The target is a TMEM205-like domain-containing protein from Blumeria.

Target sequence: MSDVSLFNTRAPYHITVYGLLSGTQFFQSFIGSIVAYKVLSRPEFSRLQQKLFPIYFTLQTTLSALLFFTFPGGKTLTSGFNGARSDKWGAFIPLATTFITSSLNLLLIGPATTSIMLERKVQETRDNKKCTDQGPHSEQMEKLNFRFGTLHSLSTLCNLAGFIGTVWYGSTLAKRIR

Starting minibinder sequence: MSFLKEASEIADDVIEMMKNGEIDDEEAYFVLQMLSMNAALGILSSLDSDDEEFKEATKKLVEKIIEIEQLIFERR

A model of the two together, with the target as the first chain:
């Protein structure tokens, strides 16, 4: 016998979690990062963002996970493959997108990008040539530069997809609370 | 719209610094993430808008983002 009243008492928490998720994205995108870039030197901006992005992606991952667990209606989003089509396209896919992309950025892409930057600096010493210099690079430096570009592009795409997923779910919430 | 203007000015600044070698790839990476988020909001806000100046500003920001990506690639 399911406890429907328990899910009804979770609806205020669900809306609050969505507000924190979307509010964090808005602040990072339009206030925090822009102000930091304009106020700080480039090295200071980079150091700040290095500390903020892990926190940002942690928040996005945890808050999107909480949206799964507090989803109204008594069904979990994990039944999305077997559930109604509106729950699949309106809730499961957007929330899964945000969760997966933020998890990838937090756990894989961010650390890998940092590791590649360090390896590029070591390789510059071995080659006696900066990774940004003109002319032929060693085979190892070419691999590192390709990985850097790939990780950078993938991180940006994940961030964009996660943002779109959050906005899409907001539309679903607006329809459901009518 | 002020966020598109701010983002576009930052993009112009980064493009110039990349051409002069005054910004490293890690610094450019963080700016590009920020610019991409602003472009995404510009695109989403344009879906129901009749403001052609706003739509054009969004398009120009996307073009600048692509230019920054190309400059990063050319360094490789």
């Amino acid at each position: 016998m399911s406890d429907v009243s328990l899910f009804n008492t979770r609806a205020p928490y669900h809306i609050t979690v969505y507000g924190l998720l979307s509010g964090t994205q808005f602040f990072q995108s339009f206030i925090g990062s822009i102000v930091a870039y304009k106020v700080l030197s480039r090295p200071e901006f980079s150091r700040l963002q290095q500390k903020l992005f892990p926190i940002y992606f942690t928040l996005q991952t945890t808050l999107s996970a909480l949206l799964f667990f507090t989803f109204p209606g008594g069904k979990t989003l994990t039944s999305g493959f077997n559930g109604a089509r509106s729950d699949k396209w309106g809730a499961f896919i957007p929330l899964a997108t945000t969760f997966i992309t933020s998890s990838l950025n937090l756990l894989l892409i961010g650390p890998a990008t940092t590791s590649i930057m360090l390896e590029r600096k070591v390789q510059e010493t071995r080659d006696n040539k900066k990774c940004t210099d003109q002319g032929p690079h060693s085979e190892q430096m070419e691999k590192l530069n390709f990985r850097f570009g790939t990780l950078h592009s993938l991180s940006t795409l994940c961030n964009l997809a996660g943002f779109i997923g959050t906005v899409w779910y907001g539309s679903t919430l607006a329809k459901r609370i009518r | 719209m002020s966020f598109l203007k701010e983002a576009s000015e930052i993009a112009d600044d980064v493009i110039e610094m990349m051409k002069n070698g005054e910004i490293d790839d890690e610094e450019a990476y963080f700016v590009l993430q920020m610019l991409s988020m602003n472009a995404a909001l510009g695109i989403l806000s344009s879906l129901d808008s009749d403001d052609e100046e706003f739509k054009e500003a969004t398009k120009k920001l996307v073009e600048k983002i692509i230019e920054i990506e190309q400059l990063i690639f050319e360094r490789r």

All structures here were computed, and every binding outcome is a prediction drawn from their interfaces rather than a measurement.

## Variant 1: D25P/E27G/L32Y

With D25P/E27G/L32Y, predicted affinity fell far below that of the starting design, which remained the current lead. In the binder's second helix, D25 had formed a salt bridge with target R120, E27 had rested against target R42, and L32 had no consistent partner. The variant could not be placed reliably on the target. Proline cannot make that salt bridge and glycine can loosen a helix, but no single edit could be blamed.

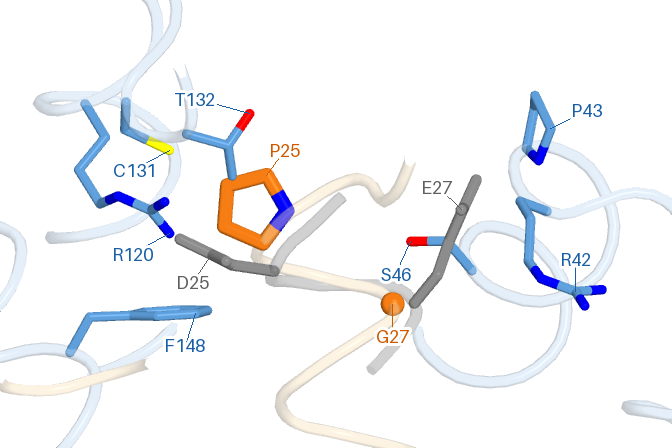
D25P and E27G near target R42 and R120, with old side chains gray, new ones orange and target residues blue. These views use one predicted model apiece and draw its polar contacts as dashes; only those that persist from model to model count as bonds in the text.

## Variant 2: E22Q/E27D/R76E

The predicted affinity conferred by E22Q/E27D/R76E trailed that of the current lead. Binder loop position 22 lost its backbone hydrogen bond to target R42, while D27 added a hydrogen bond to target S46 and the terminal E76 stayed against target N145. Elsewhere, hydrogen bonds to target Q50 and N159 disappeared, so the polar losses may have outweighed the gain.

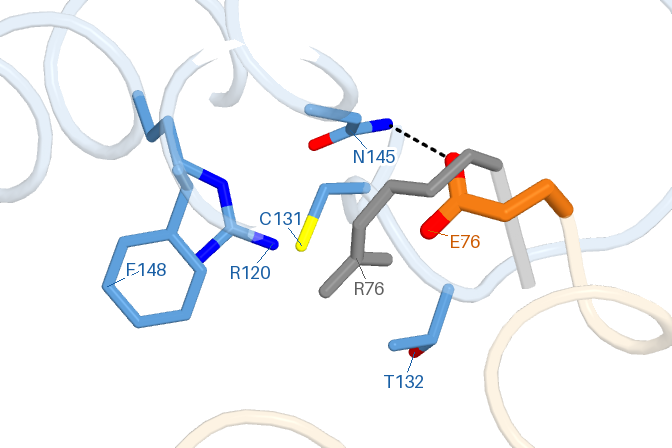
R76E with target R120, N145 and F148.

## Variant 3: N38H

N38H appeared favorable to modelled binding, and this variant became the current lead. In the binder's second helix, N38 had touched target F30 and hydrogen-bonded to the backbone of target S29. Histidine gave up that bond but lay against both F30 and I34 of the target. Its ring probably suited this nonpolar patch better than a small amide did.

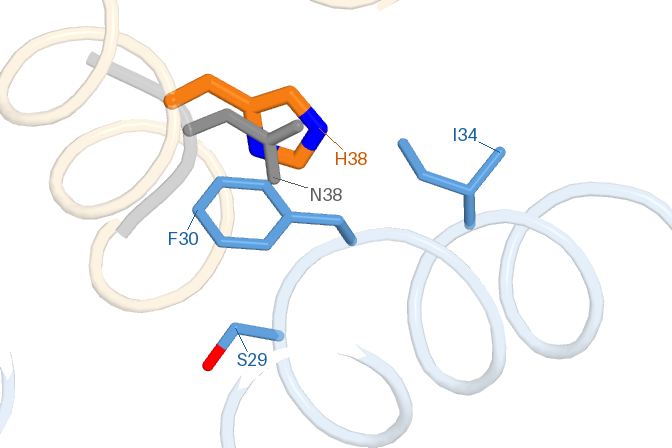
N38H with target S29, F30 and I34.

## Variant 4: F30D

With F30D, predicted affinity fell. The binder's own F30, in the second helix, had nestled among target F45, S46, Q49, Q50 and F53. Aspartate hydrogen-bonded to S46 and Q50 but left both phenylalanines. The new bonds apparently could not replace a buried aromatic ring.

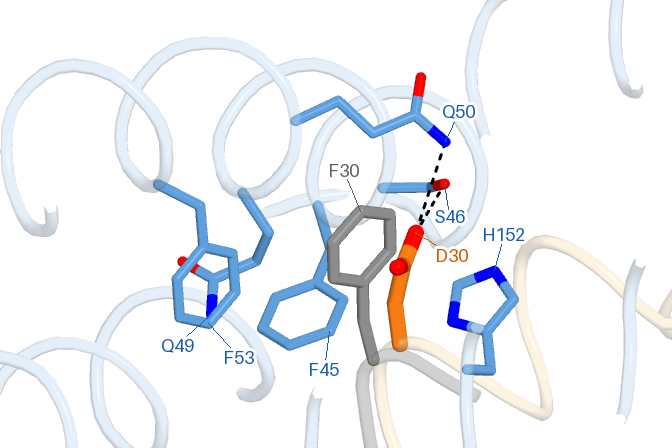
F30D with target F45, S46, Q49, Q50 and F53.

## Variant 5: M17Q/S36V

The computed affinity with M17Q/S36V roughly equaled that of the current lead, so neither edit was kept. In the binder's first helix, M17 had leaned on target R42, whereas glutamine only grazed R42 and Y37. In the second, valine at 36 contacted target T156 in place of L160. Either both edits mattered little or their effects canceled.

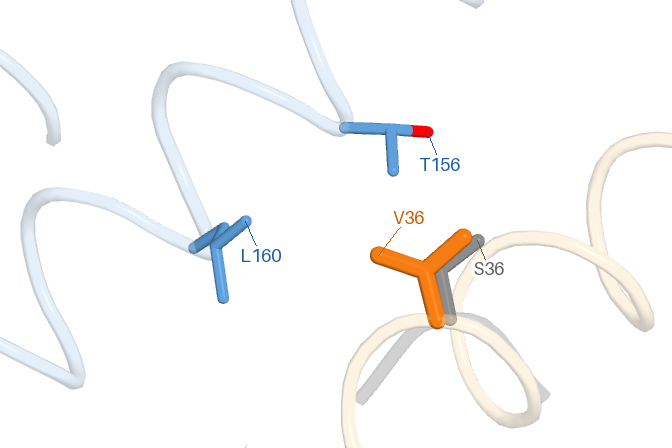
S36V with target T156 and L160.

## Variant 6: E22D/Q33N

E22D/Q33N seemed favorable to predicted binding, and both edits entered the current lead. Binder position 22 had no consistent contact before or after. In the second helix, Q33 had touched target F53 and hydrogen-bonded to target T156; the shorter asparagine bonded to both T156 and N159. A better-placed amide was the likelier explanation, although Q33N was not tested alone.

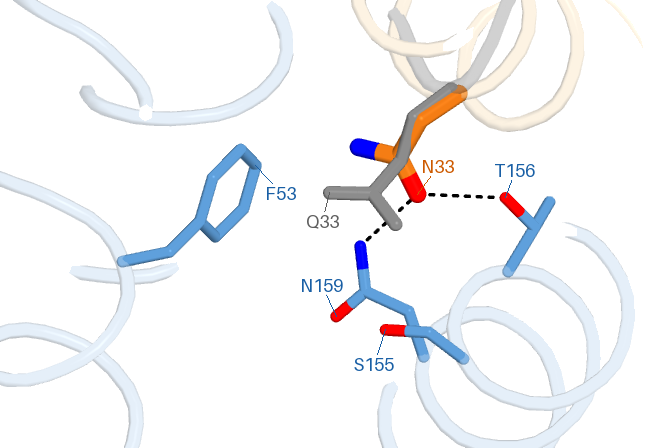
Q33N with target F53, S155, T156 and N159.

## Variant 7: L32F/R76F

With L32F/R76F, predicted affinity dropped steeply. In the current lead, binder L32 had no regular partner and the terminal R76 rested on target F146. The variant yielded no trustworthy binding pose, so its contacts could not explain the loss. As in variant 1, an aromatic residue at 32 accompanied a lost pose, but again alongside another change.

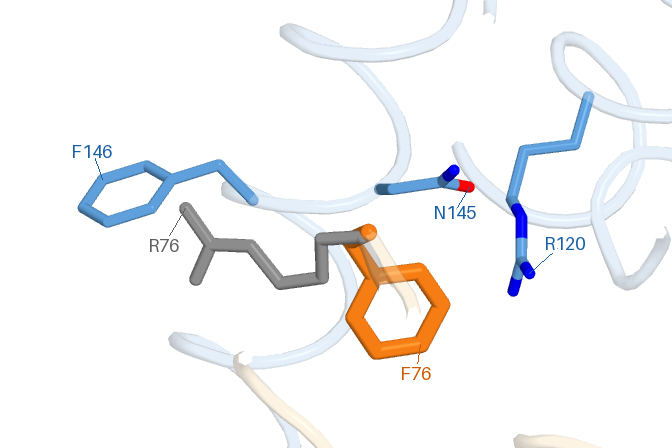
R76F, laid onto the earlier design's pose, with target R120, N145 and F146.

## Variant 8: M37I/A40I/L41V

The predicted affinity conferred by M37I/A40I/L41V lagged far behind that of the current lead. Along the binder's second helix, M37 had reached target S29, F30, N159, L160 and F163, and isoleucine kept all but N159. I40 engaged target L160, F163 and I164 where alanine had only brushed L160, and V41 added F163 to the existing contact with target F30. These extra nonpolar contacts evidently did not guarantee a better fit.

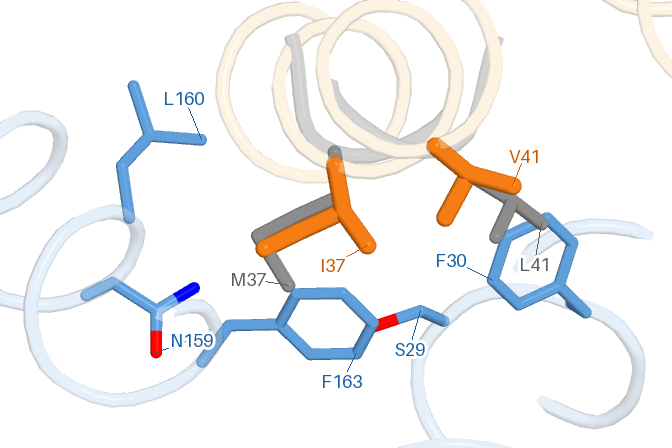
M37I and L41V with target S29, F30, N159, L160 and F163.

## Variant 9: M37I

M37I alone appeared strongly unfavorable to modelled binding, enough that it could account for much of the previous loss. Isoleucine kept methionine's target partners, but binder E27, Y29 and F30 lost contact with target P43, F148 and H152, respectively. A side chain branched close to the backbone may have shifted the helix where flexible methionine had fitted easily.

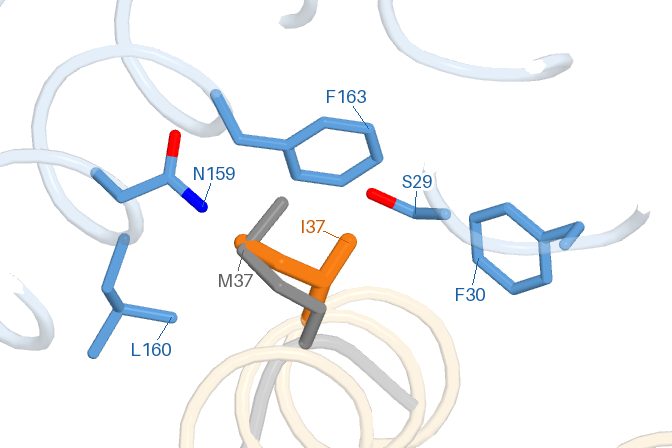
M37I with target S29, F30, N159, L160 and F163.

## Variant 10: F30D

With F30D, now in the current lead carrying N33, predicted affinity fell sharply. Aspartate again hydrogen-bonded to target S46 and Q50, while giving up the ring's contacts with target F45, Q49, F53 and H152. The binder's first helix also lost packing against target Y37 and K38, suggesting that the ring helped seat the whole binder.

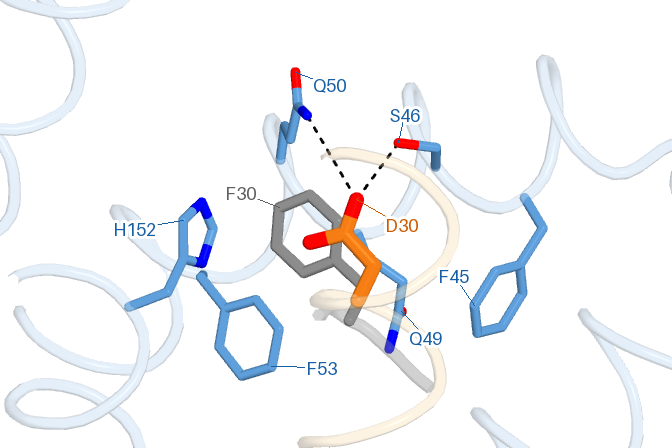
F30D with target F45, S46, Q49, Q50, F53 and H152.

## Variant 11: M17Q

The computed affinity with M17Q alone about matched that of the current lead, and the edit was not kept. Glutamine preserved methionine's contact with target R42 and added a hydrogen bond to target Y37. This binder position seemed to accept either a polar or a nonpolar side chain of similar length.

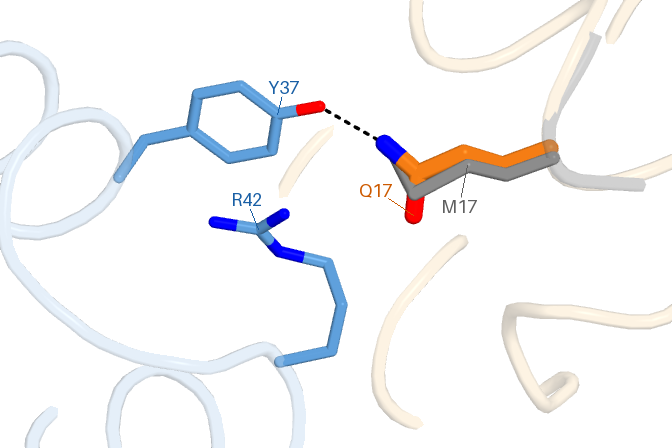
M17Q with target Y37 and R42.

## Variant 12: E6A/E27Y

E6A/E27Y appeared highly unfavorable to predicted binding. In the binder's first helix, E6 had touched target I34 and formed a salt bridge with target K38, while E27 had lain against target R42 and P43. No dependable pose emerged. Alanine necessarily removed the salt bridge, but this pair alone could not separate that loss from the effect of tyrosine.

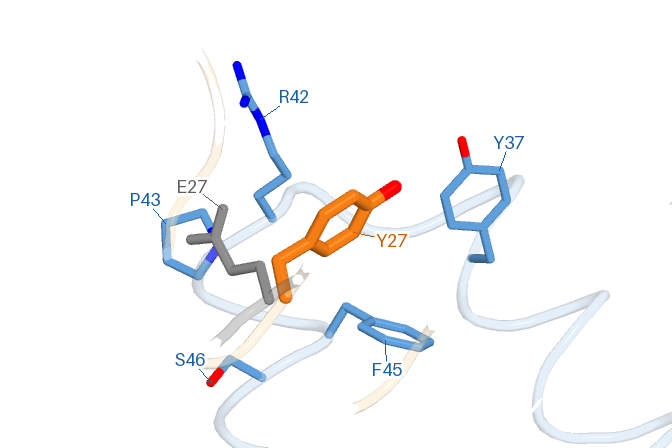
E27Y with target Y37, R42, P43, F45 and S46.

## Variant 13: R76L

With R76L, predicted affinity declined steeply. The binder's last residue moved from target F146 to N145, and distant binder residues D13 and V14 lost their hold on target Y37. Glutamate and phenylalanine at 76 had also appeared in poorer variants. Arginine's length or charge may have mattered, though its modest local contact did not explain so large an effect.

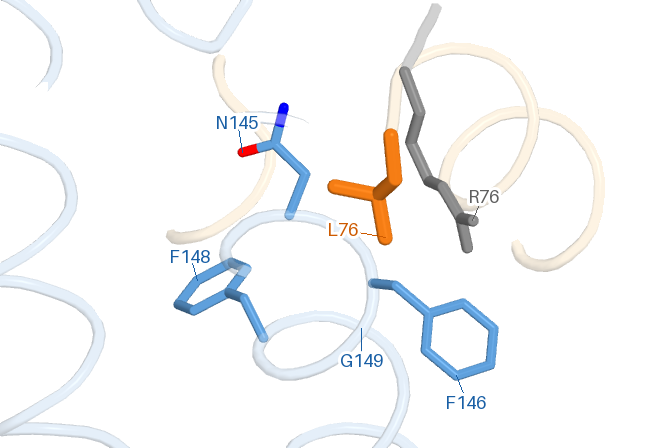
R76L with target N145, F146, F148 and G149.

## Variant 14: D13E/M17Q/E27Y

The predicted affinity conferred by D13E/M17Q/E27Y exceeded that of the current lead, and all three edits were carried forward. In the binder's first helix, E13 preserved the hydrogen bond to target Y37, while Q17 only skimmed target Y37 and R42. Y27 left target P43 and spread across Y37, R42 and F45, a plausible home for an aromatic ring.

Since M17Q alone had been neutral, the gain probably involved Y27, E13 or both. Tyrosine's presence here also cast suspicion on E6A in variant 12.

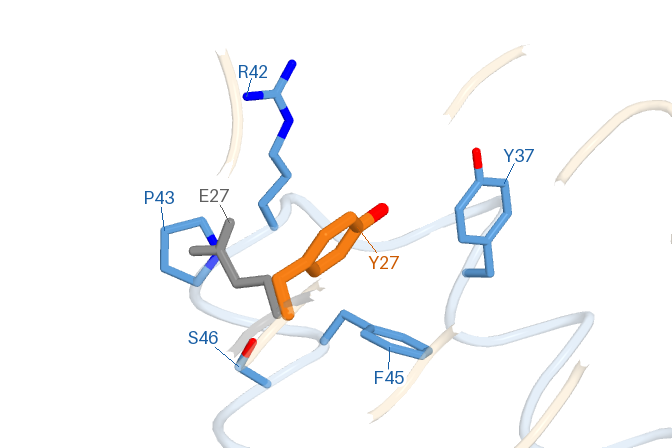
E27Y with target Y37, R42, P43, F45 and S46.

## Variant 15: M37I

M37I seemed unfavorable to modelled binding in this background too, though less severely. Isoleucine again retained methionine's partners, while binder M34, S36 and L44 lost contact with target Y37, L160 and F163, respectively. Despite some new contacts elsewhere, this again suggested that side-chain shape at 37 affected how the helix sat.

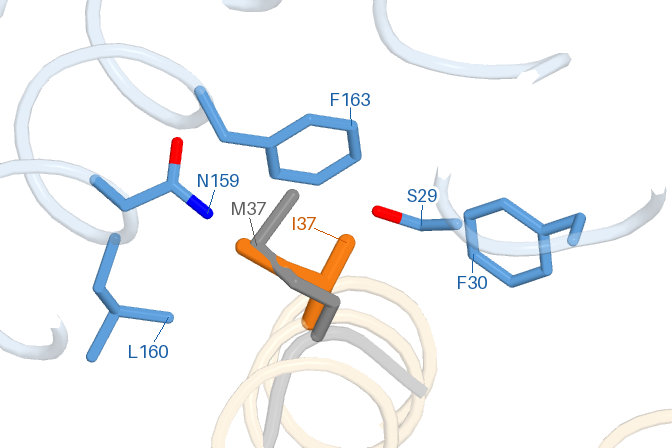
M37I with target S29, F30, N159, L160 and F163.

## Variant 16: A40G

With A40G, predicted affinity fell. Alanine in the binder's second helix had only lightly touched target L160 and F163, and glycine just grazed L160. Binder S36 lost L160, while L41 gained F163. These small shifts explained little, and glycine's poor helix-forming tendency may have been the greater cost.

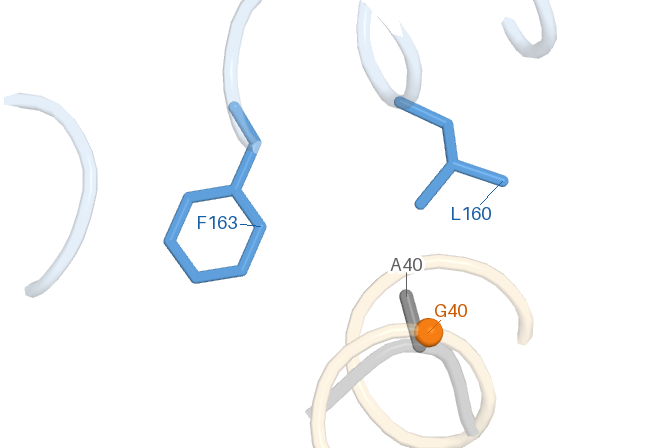
A40G with target L160 and F163.

## What the predictions favor

The best design was variant 14, carrying D13E/M17Q/E22D/E27Y/Q33N/N38H. Its interface was modelled with confidence, and its predicted binding was far better than that of the starting design.

Final sequence: MSFLKEASEIADEVIEQMKNGDIDDEYAYFVLNMLSMHAALGILSSLDSDDEEFKEATKKLVEKIIEIEQLIFERR

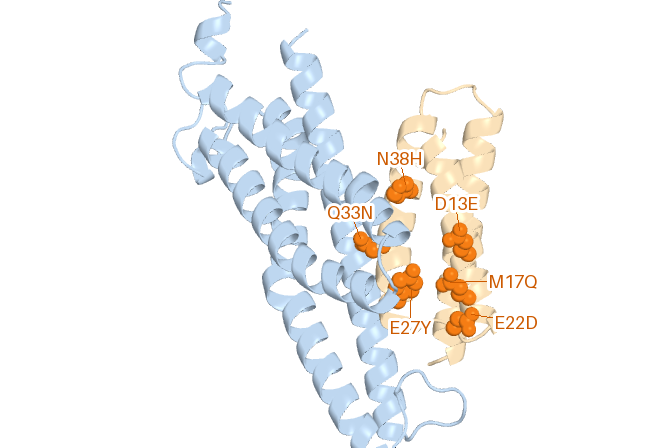
The final complex, with the target pale blue, the binder pale orange and side chains that differ from the start as orange spheres.

The binder's second helix carried most of the interface. The predictions most directly favored an aromatic ring at binder 30 against target F45 and F53, flexible methionine at 37 between target F30 and F163, and histidine at 38 against target F30 and I34. With less certainty, because they arrived with other edits, they favored tyrosine at 27 beside target Y37, R42 and F45, and asparagine at 33 bonding to target T156 and N159.

The best model also retained salt bridges from binder E6 to target K38 and from binder D25 to target R120, along with a hydrogen bond from binder E13 to target Y37. Position 17 tolerated methionine or glutamine. Arginine at 76 appeared worth keeping, although it made no steady contact in the final model.

The predictions argued against aspartate at binder 30, isoleucine at 37, glycine at 40 and leucine at 76. Aromatic residues at 32 and removal of either salt bridge remained suspect, having been tried only in combinations that lost a reliable pose.